# A nanobody interface with a SprT-like domain

The target is a SprT-like domain-containing protein from Holophagaceae, possibly a single domain of it: MSRCAGLFVIEKDRRGIWRPEIRLSTPLLRRRDWPWPVQVCGCNCRNPEDVVRRILEHELLHYKLWKDGVDWGHTDRFRDLAWAAFSHQSITHGIGTEA

The starting binder is a nanobody of 123 residues: QLQLVESGGGLVQAGGSLRLSCTASGFTRYMGWFRQGPGKEREFVASIDVGDGSTYYADSVKGRFTISRDNAKNTLYLQMNSLKSEDTAVYYCAAVNGVDSLFIDDSTMFSYWGKGTRVTVSS

This is the structural model for those sequences.
């Protein structure tokens, strides 16, 4: 059971340049046995497109903070931006709570 | 480029213990252990968030294996207790400079890999 749906990565490419990447878990995103609705980032999702959108929104927030030159982790700034930009009520994009 | 060097593999009797080490040449935000048994796909073993120390384990090793990290030595450990023949595999250290709100257990999410250290559990 995969827990990671998306990841924001900063690493050097083959040319030595620091590059941002967003990585998505293909097996998780191809899952068909969802117990709809599910919450992603504190938002109700009713289909796979909703899930992908919320995950991408979450990873783009990391990118925005990195580009701004500030702590790009799950800080208070991240939470405030997530709410302001996308109405995310949680900084956790975990899929499938214990319920 | 970040380099990962595993050590500590060997031959051990069932029920025994072994500790694997992985030394990283630089900073990374997330590390883990994977293994590949004979004729099998590489599978997740354990992972750790370097920042807050959170750990996650595959069900097959939970309670028997402990992942840990010595930040001063830039070294990742895997303590393996109560070893079984099914634990026989090449064990790989993996790392990625990435952020996630959950545990990273998908091998495709990791950017750097060691060459592996072989563990053989005799019955």
């Amino acid at each position: 059971m995969s827990r990671c749906a998306g990841l924001f990565v900063i690493e050097k490419d083959r040319r030595g340049i620091w590059r941002p990447e967003i990585r998505l878990s293909t097996p998780l995103l191809r899952r068909r046995d969802w117990p709809w609705p599910v919450q992603v980032c504190g938002c109700n999702c009713r289909n796979p497109e909703d899930v992908v959108r919320r995950i991408l929104e979450h990873e783009l927030l990391h990118y925005k903070l990195w580009k701004d030159g500030v702590d790009w982790g799950h800080t208070d700034r991240f939470r405030d931006l997530a709410w302001a930009a996308f109405s995310h009520q949680s900084i956790t994009h975990g899929i499938g709570t214990e319920a | 480029q970040l380099q990962l060097v595993e050590s500590g593999g060997g031959l051990v009797q069932a029920g025994g213990s072994l500790r694997l080490s992985c030394t990283a040449s630089g900073f990374t935000r997330y590390m883990g252990w994977f293994r590949q048994g004979p004729g099998k796909e590489r599978e997740f073993v354990a992972s750790i968030d370097v920042g807050d120390g959170s750990t996650y384990y595959a069900d097959s090793v939970k309670g028997r294996f402990t992942i840990s990290r010595d930040n001063a030595k830039n070294t990742l450990y895997l303590q393996m207790n109560s070893l079984k023949s099914e634990d026989t595999a090449v064990y790989y250290c993996a790392a990625v400079n990435g952020v996630d709100s959950l545990f990273i257990d998908d091998s495709t999410m990791f950017s750097y890999w060691g060459k592996g250290t072989r563990v053989t559990v005799s019955s």

The site spans target strands carrying L7 to E11 and R23, the N-terminal segment, and loops around W72 and H93. The binder meets it mainly through its long third binding loop, CDR3. Numbering is sequential along each chain and follows no antibody scheme. All structures and binding effects here are computed, not measured. Each step mutates the incumbent, the best binder so far.

## Binder position 111 and the target's strands

Step 1 examines D105Y with S111H. Predicted binding is greatly diminished. In the incumbent, binder S111 hydrogen-bonds to target E11 and R23, while binder D105 only grazes the target's N terminus. The variant has no reliable modelled pose, and the effects of the two mutations cannot be separated.

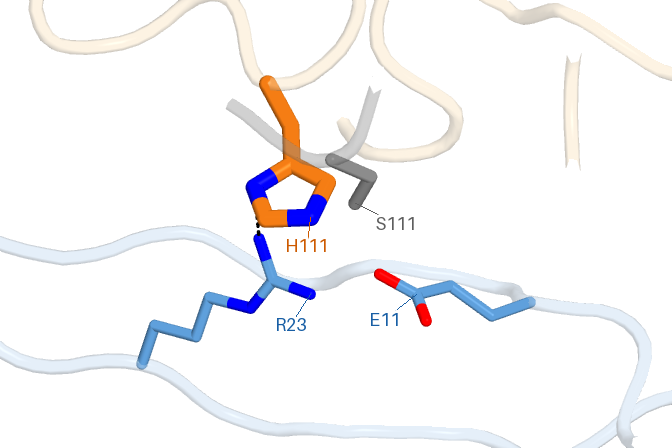
S111H beside target E11 and R23, with the old side chain gray, the new one orange and target residues blue. In every panel, a dashed line is a polar contact in that particular model; the description keeps to bonds found in a majority of the models.

In step 2, predicted affinity for the S111G variant goes down. Glycine lacks the hydroxyl that links target E11 and R23. That loss is a plausible cause, although the variant cannot be placed with confidence.

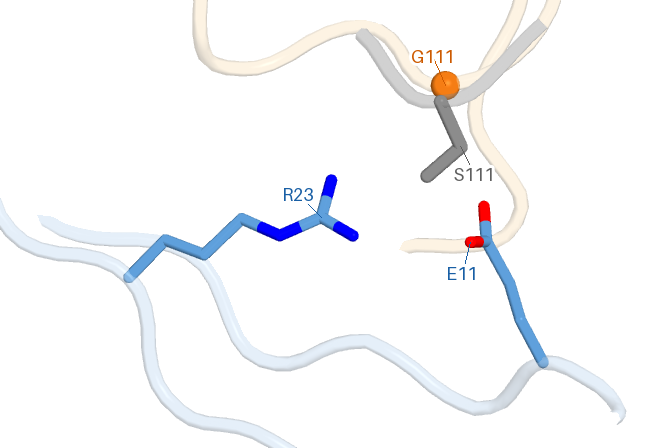
S111G beside target E11 and R23.

The S111Y variant of step 3 is expected to bind more weakly, and its pose is also uncertain. Tyrosine has a hydroxyl, but holds it much farther from the backbone, probably too far to stand in for serine. The starting design remains the incumbent.

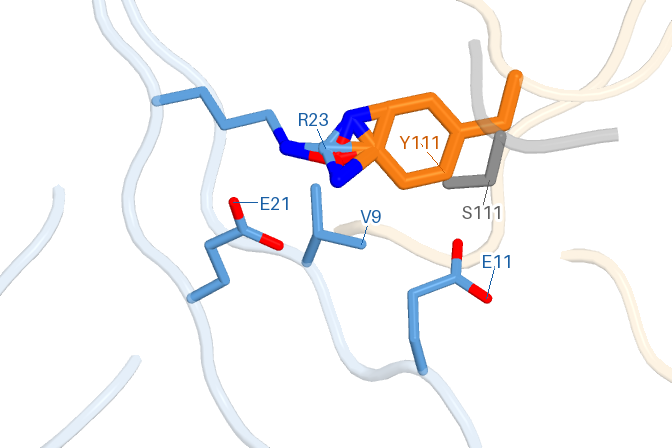
S111Y with target V9, E11, E21 and R23.

## Binder position 102 and the target's N terminus

Step 4 places L102G on the binder, and predicted binding rises. Leucine rests against target R3 and G94, whereas glycine only brushes target M1 and S2. The neighbouring binder F103, however, gains packing and a backbone hydrogen bond with target S2. Glycine's small size and flexibility may let the two backbones meet. L102G is carried forward.

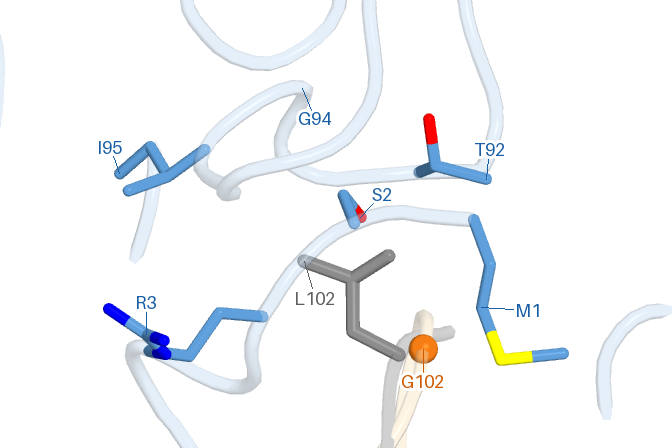
L102G with target M1, S2, R3, T92, G94 and I95.

G102Q, in step 5, is predicted to be detrimental to binding. Glutamine reaches target T92 and H93 and hydrogen-bonds to the backbone of target G94, and contacts appear elsewhere too. Yet binder F103 loses its hold on target M1 and S2, which seems to matter more. Glycine stays.

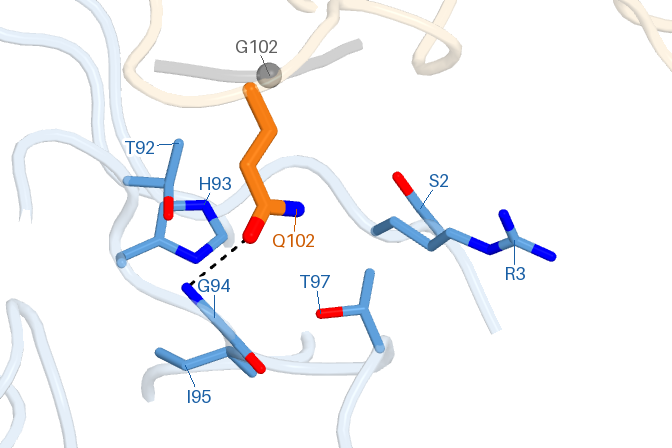
G102Q with target S2, R3, T92, H93 and G94.

Step 6 examines G102V, which diminishes modelled binding. Valine scarcely reaches target R3, and although binder Y56 gains contact with that arginine, binder F103 again parts from target M1 and S2. Even a modest side chain appears to disturb the backbone pairing, and the incumbent stands.

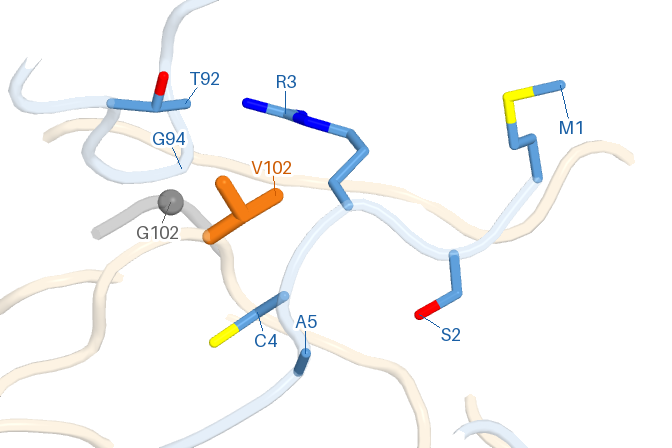
G102V with target M1 through A5, T92 and G94.

## The middle of CDR3

In step 7, predicted affinity for the D106E variant goes up. Aspartate hydrogen-bonds to target S25. Glutamate keeps that bond, lies against target S25 and P27, and adds a hydrogen bond to the backbone of target T26. Its extra methylene probably supplies the reach to this helix start, where exposed backbone amides commonly suit a carboxylate. D106E joins the incumbent.

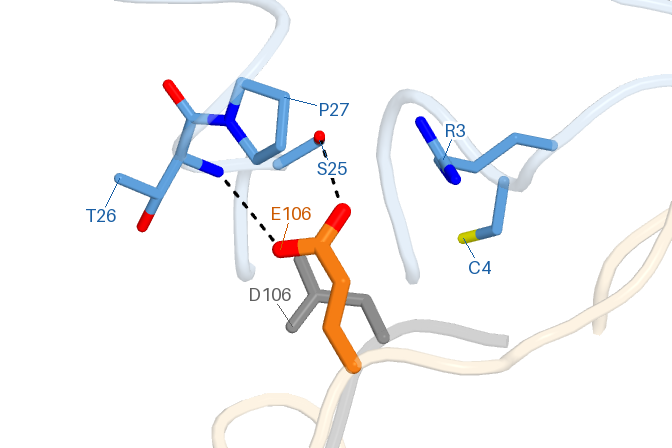
D106E with target R3, C4, S25, T26 and P27.

Step 8 combines V99Y and D100P, and the variant is predicted to bind more strongly. Tyrosine retains valine's contacts with target W72 and G73 but not H62. Proline touches target C4, as aspartate does, and adds target L7. It also removes a charge and restricts the backbone, which may suit this nonpolar patch. This step alone cannot divide the credit, and both mutations are carried forward.

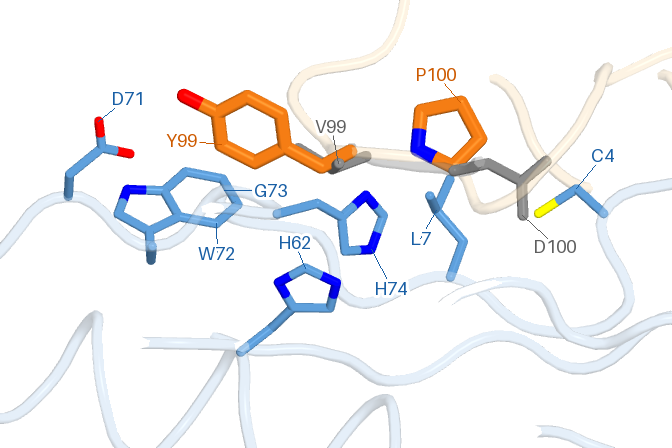
V99Y and D100P with target C4, L7, H62, W72 and G73.

Step 9 puts S101R and Y112K on the binder, and predicted binding falls sharply. In the incumbent, S101 hydrogen-bonds to the target backbone at I91 and H93, while Y112 packs against and hydrogen-bonds to target E11. Long, positively charged replacements could disrupt either site, but no dependable pose shows which. Neither is kept.

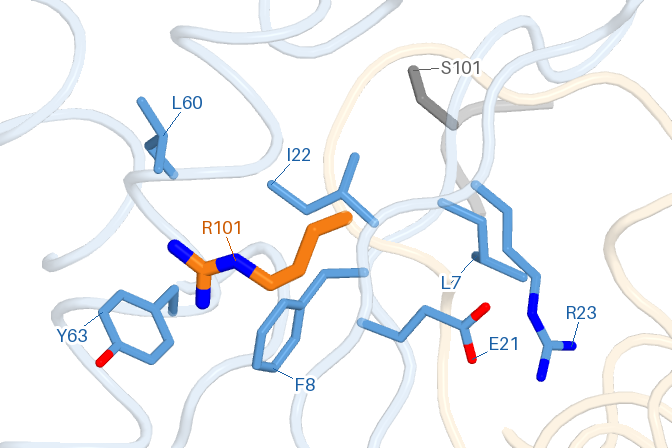
S101R, with the variant laid onto the earlier design's pose, alongside target L7, F8, E21, I22, R23, L60 and Y63.

E106Y, in step 10, is predicted to be highly detrimental to binding. The variant's position on the target is unresolved. By inference, a bulky neutral ring cannot reproduce the fit of a flexible carboxylate against target S25 and P27. Glutamate stays.

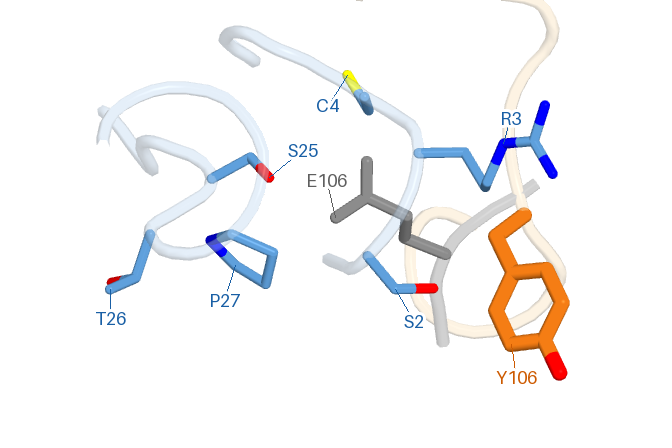
E106Y with target S2, R3, C4, S25, T26 and P27.

Step 11 examines I104F with E106D. Computed binding is greatly diminished. Phenylalanine keeps isoleucine's contacts with target C4 and L7 and adds G6, but binder P100 loses that same C4 and L7 patch, suggesting crowding. Aspartate gives up target P27, reversing the mutation of step 7. Both changes may contribute, and neither is retained.

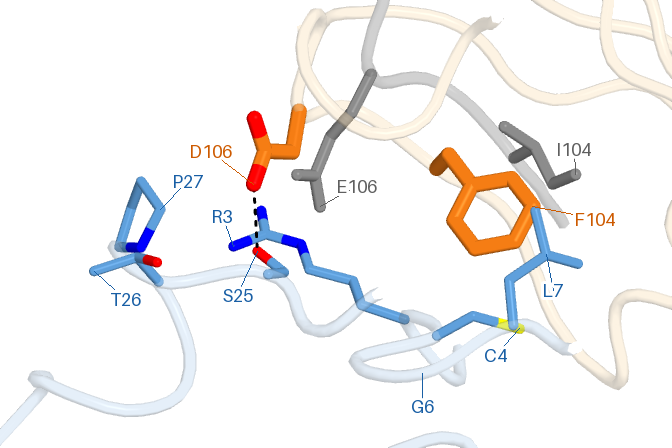
I104F and E106D with target C4, G6, L7, S25 and P27.

## Contacts around target E11 and S2

In step 12, predicted affinity for the S111D variant goes down steeply. Aspartate forms a salt bridge with target R23 but brings its negative charge close to target E11, which also loses its hydrogen bond to the backbone of binder N97. Taken with steps 2 and 3, this suggests that the space between these opposite charges suits a small, neutral hydrogen-bonding group. Serine stays.

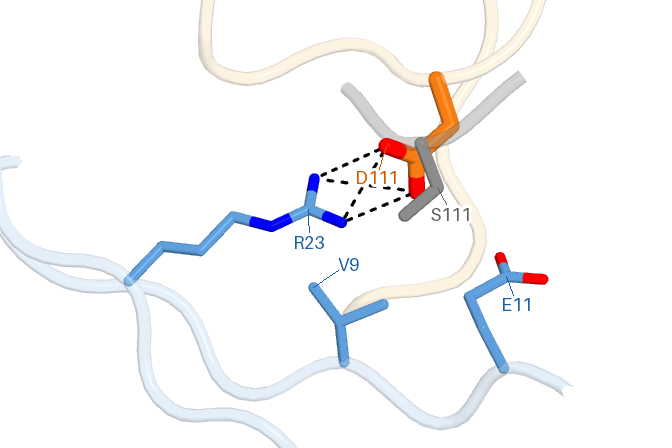
S111D with target V9, E11 and R23.

The G102Y variant of step 13 is expected to bind more weakly. Where glycine makes little contact, tyrosine lies against target R3, T92, H93 and G94. However, the backbone hydrogen bond between binder F103 and target S2 is missing, as it is with leucine, glutamine and valine. Direct packing apparently does not repay that loss, and glycine is retained.

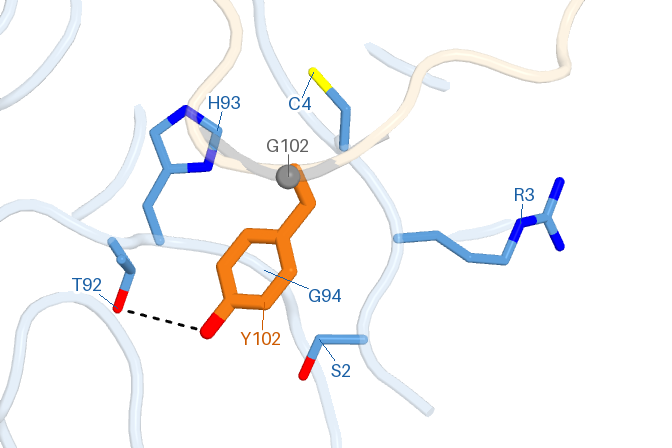
G102Y with target S2, R3, C4, T92, H93 and G94.

Step 14 places Y112H on the binder, and predicted binding drops far below the incumbent's. The smaller ring only skims target E11, giving up tyrosine's packing and hydrogen bond. Binder S101 also loses its bond to the backbone of target H93, so the disturbance may spread along the loop. Tyrosine stays.

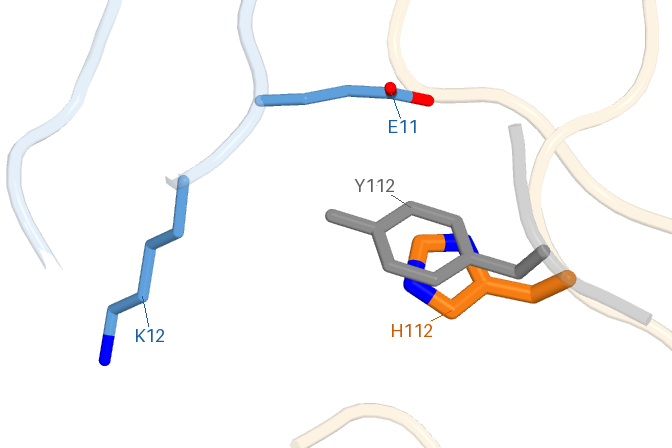
Y112H beside target E11 and K12.

N97R, in step 15, is predicted to be roughly neutral for binding. The binder backbone keeps its hydrogen bonds to target I10 and E11. Arginine trades asparagine's side-chain bond to the I10 backbone for a salt bridge with target E11 and packing against E11 and W18. The exchange seems to balance, and the incumbent keeps asparagine.

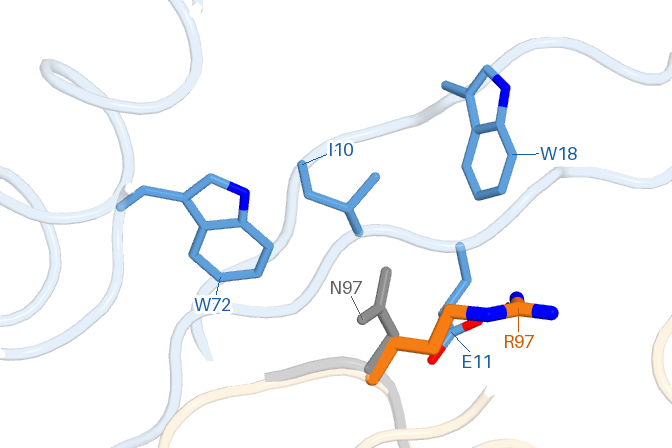
N97R with target I10, E11, W18 and W72.

## The two flanks of CDR3

Step 16 examines Y99V, which enhances predicted binding. Valine keeps contact with target W72 and gives up G73. Elsewhere, binder E106 and Y112 gain hydrogen bonds to the target backbone at T26 and K12, respectively, perhaps because the loop settles better. This new incumbent differs from that of step 7 only by D100P, so the gain in step 8 can now be assigned to proline.

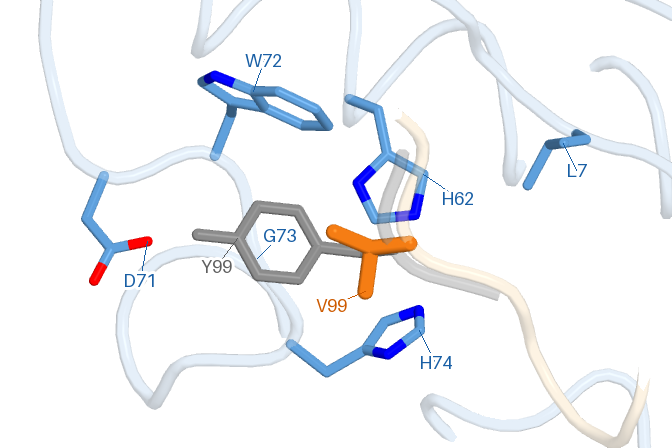
Y99V with target L7, H62, D71, W72, G73 and H74.

In step 17, predicted affinity for the variant with N97R and F103M goes down. Arginine makes much the same exchange as before. Methionine preserves the backbone bonds to target S2 and C4 and the contact with R3, but lacks phenylalanine's packing against target M1 and S2. Step 15 makes F103M the likelier cause, though it is not tested alone. Neither mutation is kept.

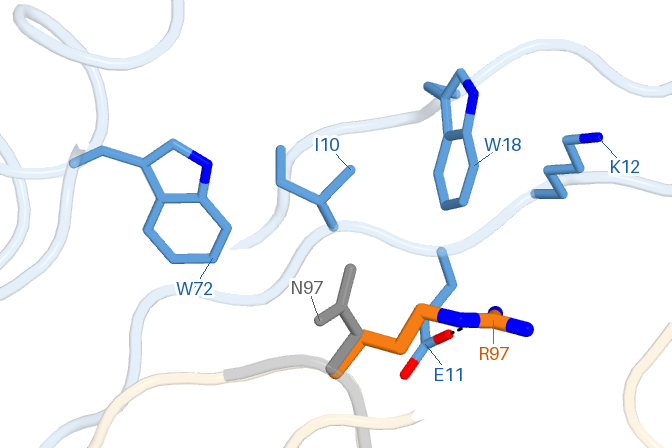
N97R with target I10, E11, K12, W18 and W72.

Step 18 combines D105L and Y112F, and the variant is expected to bind more weakly. Leucine still touches target R3 but cannot form aspartate's salt bridge with it. Phenylalanine still rests on target E11 but has no hydroxyl for the backbone of target K12. Either lost polar contact could explain the result, and the incumbent stands.

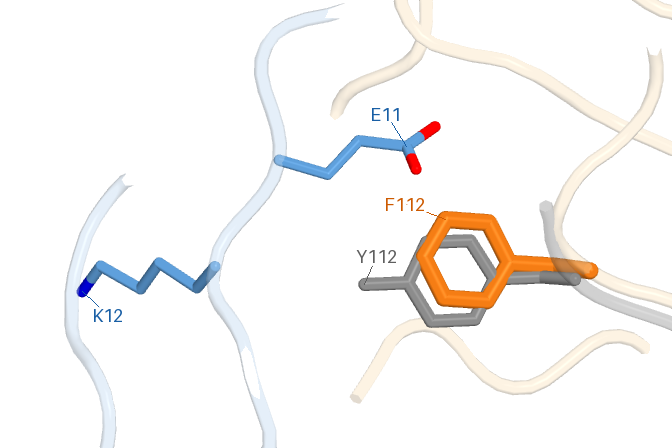
Y112F beside target E11 and K12.

Step 19 puts F110Y on the binder, and modelled binding falls sharply. Phenylalanine is only marginally in touch with target R23, and tyrosine makes no consistent target contact. The whole pose moves: binder F27 meets target I10 and W18, while binder V96 leaves target L7 and V9. Local contacts do not explain this shift. The mutation is not kept.

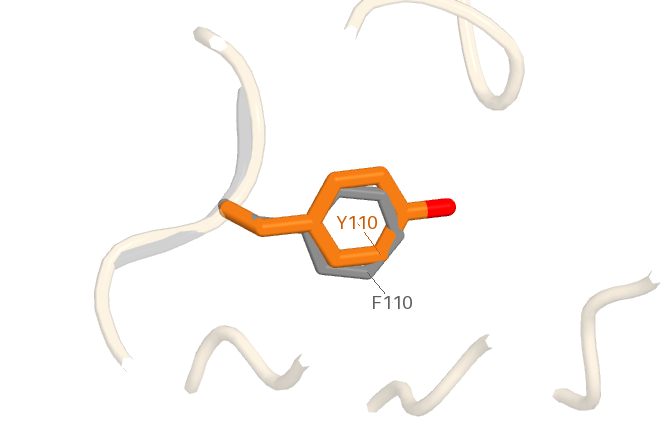
F110Y, with the old binder laid onto the new pose and no target residue close enough to be drawn.

## The interface as a whole

The best design is the incumbent from step 16. It carries D100P, L102G and D106E, has a confidently modelled interface, and is predicted to bind far better than the start.

Its sequence is: QLQLVESGGGLVQAGGSLRLSCTASGFTRYMGWFRQGPGKEREFVASIDVGDGSTYYADSVKGRFTISRDNAKNTLYLQMNSLKSEDTAVYYCAAVNGVPSGFIDESTMFSYWGKGTRVTVSS

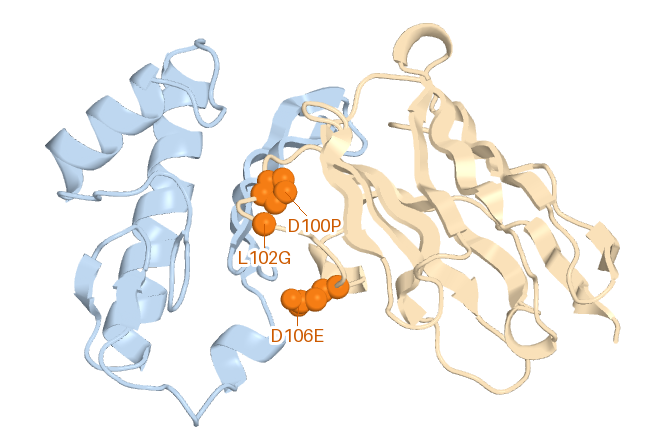
The whole final complex, with the target pale blue, the binder pale orange and the side chains that differ from the start as orange spheres.

The predictions favor a binder that covers target L7 and its neighbours with nonpolar side chains, here V96, P100, I104 and M109, and that offers valine rather than tyrosine at position 99 to target W72. Backbone pairing anchors the loop, joining binder N97 to target I10 and binder F103 to target S2 and C4. Position 97 tolerates arginine as a single change, but position 102 favors glycine over every side chain tried.

Among the polar contacts, the predictions favor glutamate at binder position 106 for target R3 and the S25 to P27 segment, serine at 111 between target E11 and R23, and tyrosine at 112 against target E11 and K12. Binder S101, F103, I104 and D105 also appear worth keeping, though the evidence comes only from paired mutations. The changes to avoid are added bulk at 102, a shorter acid or tyrosine at 106, a ring hydroxyl at 110, histidine at 112, and bulk, negative charge or loss of the hydroxyl at 111.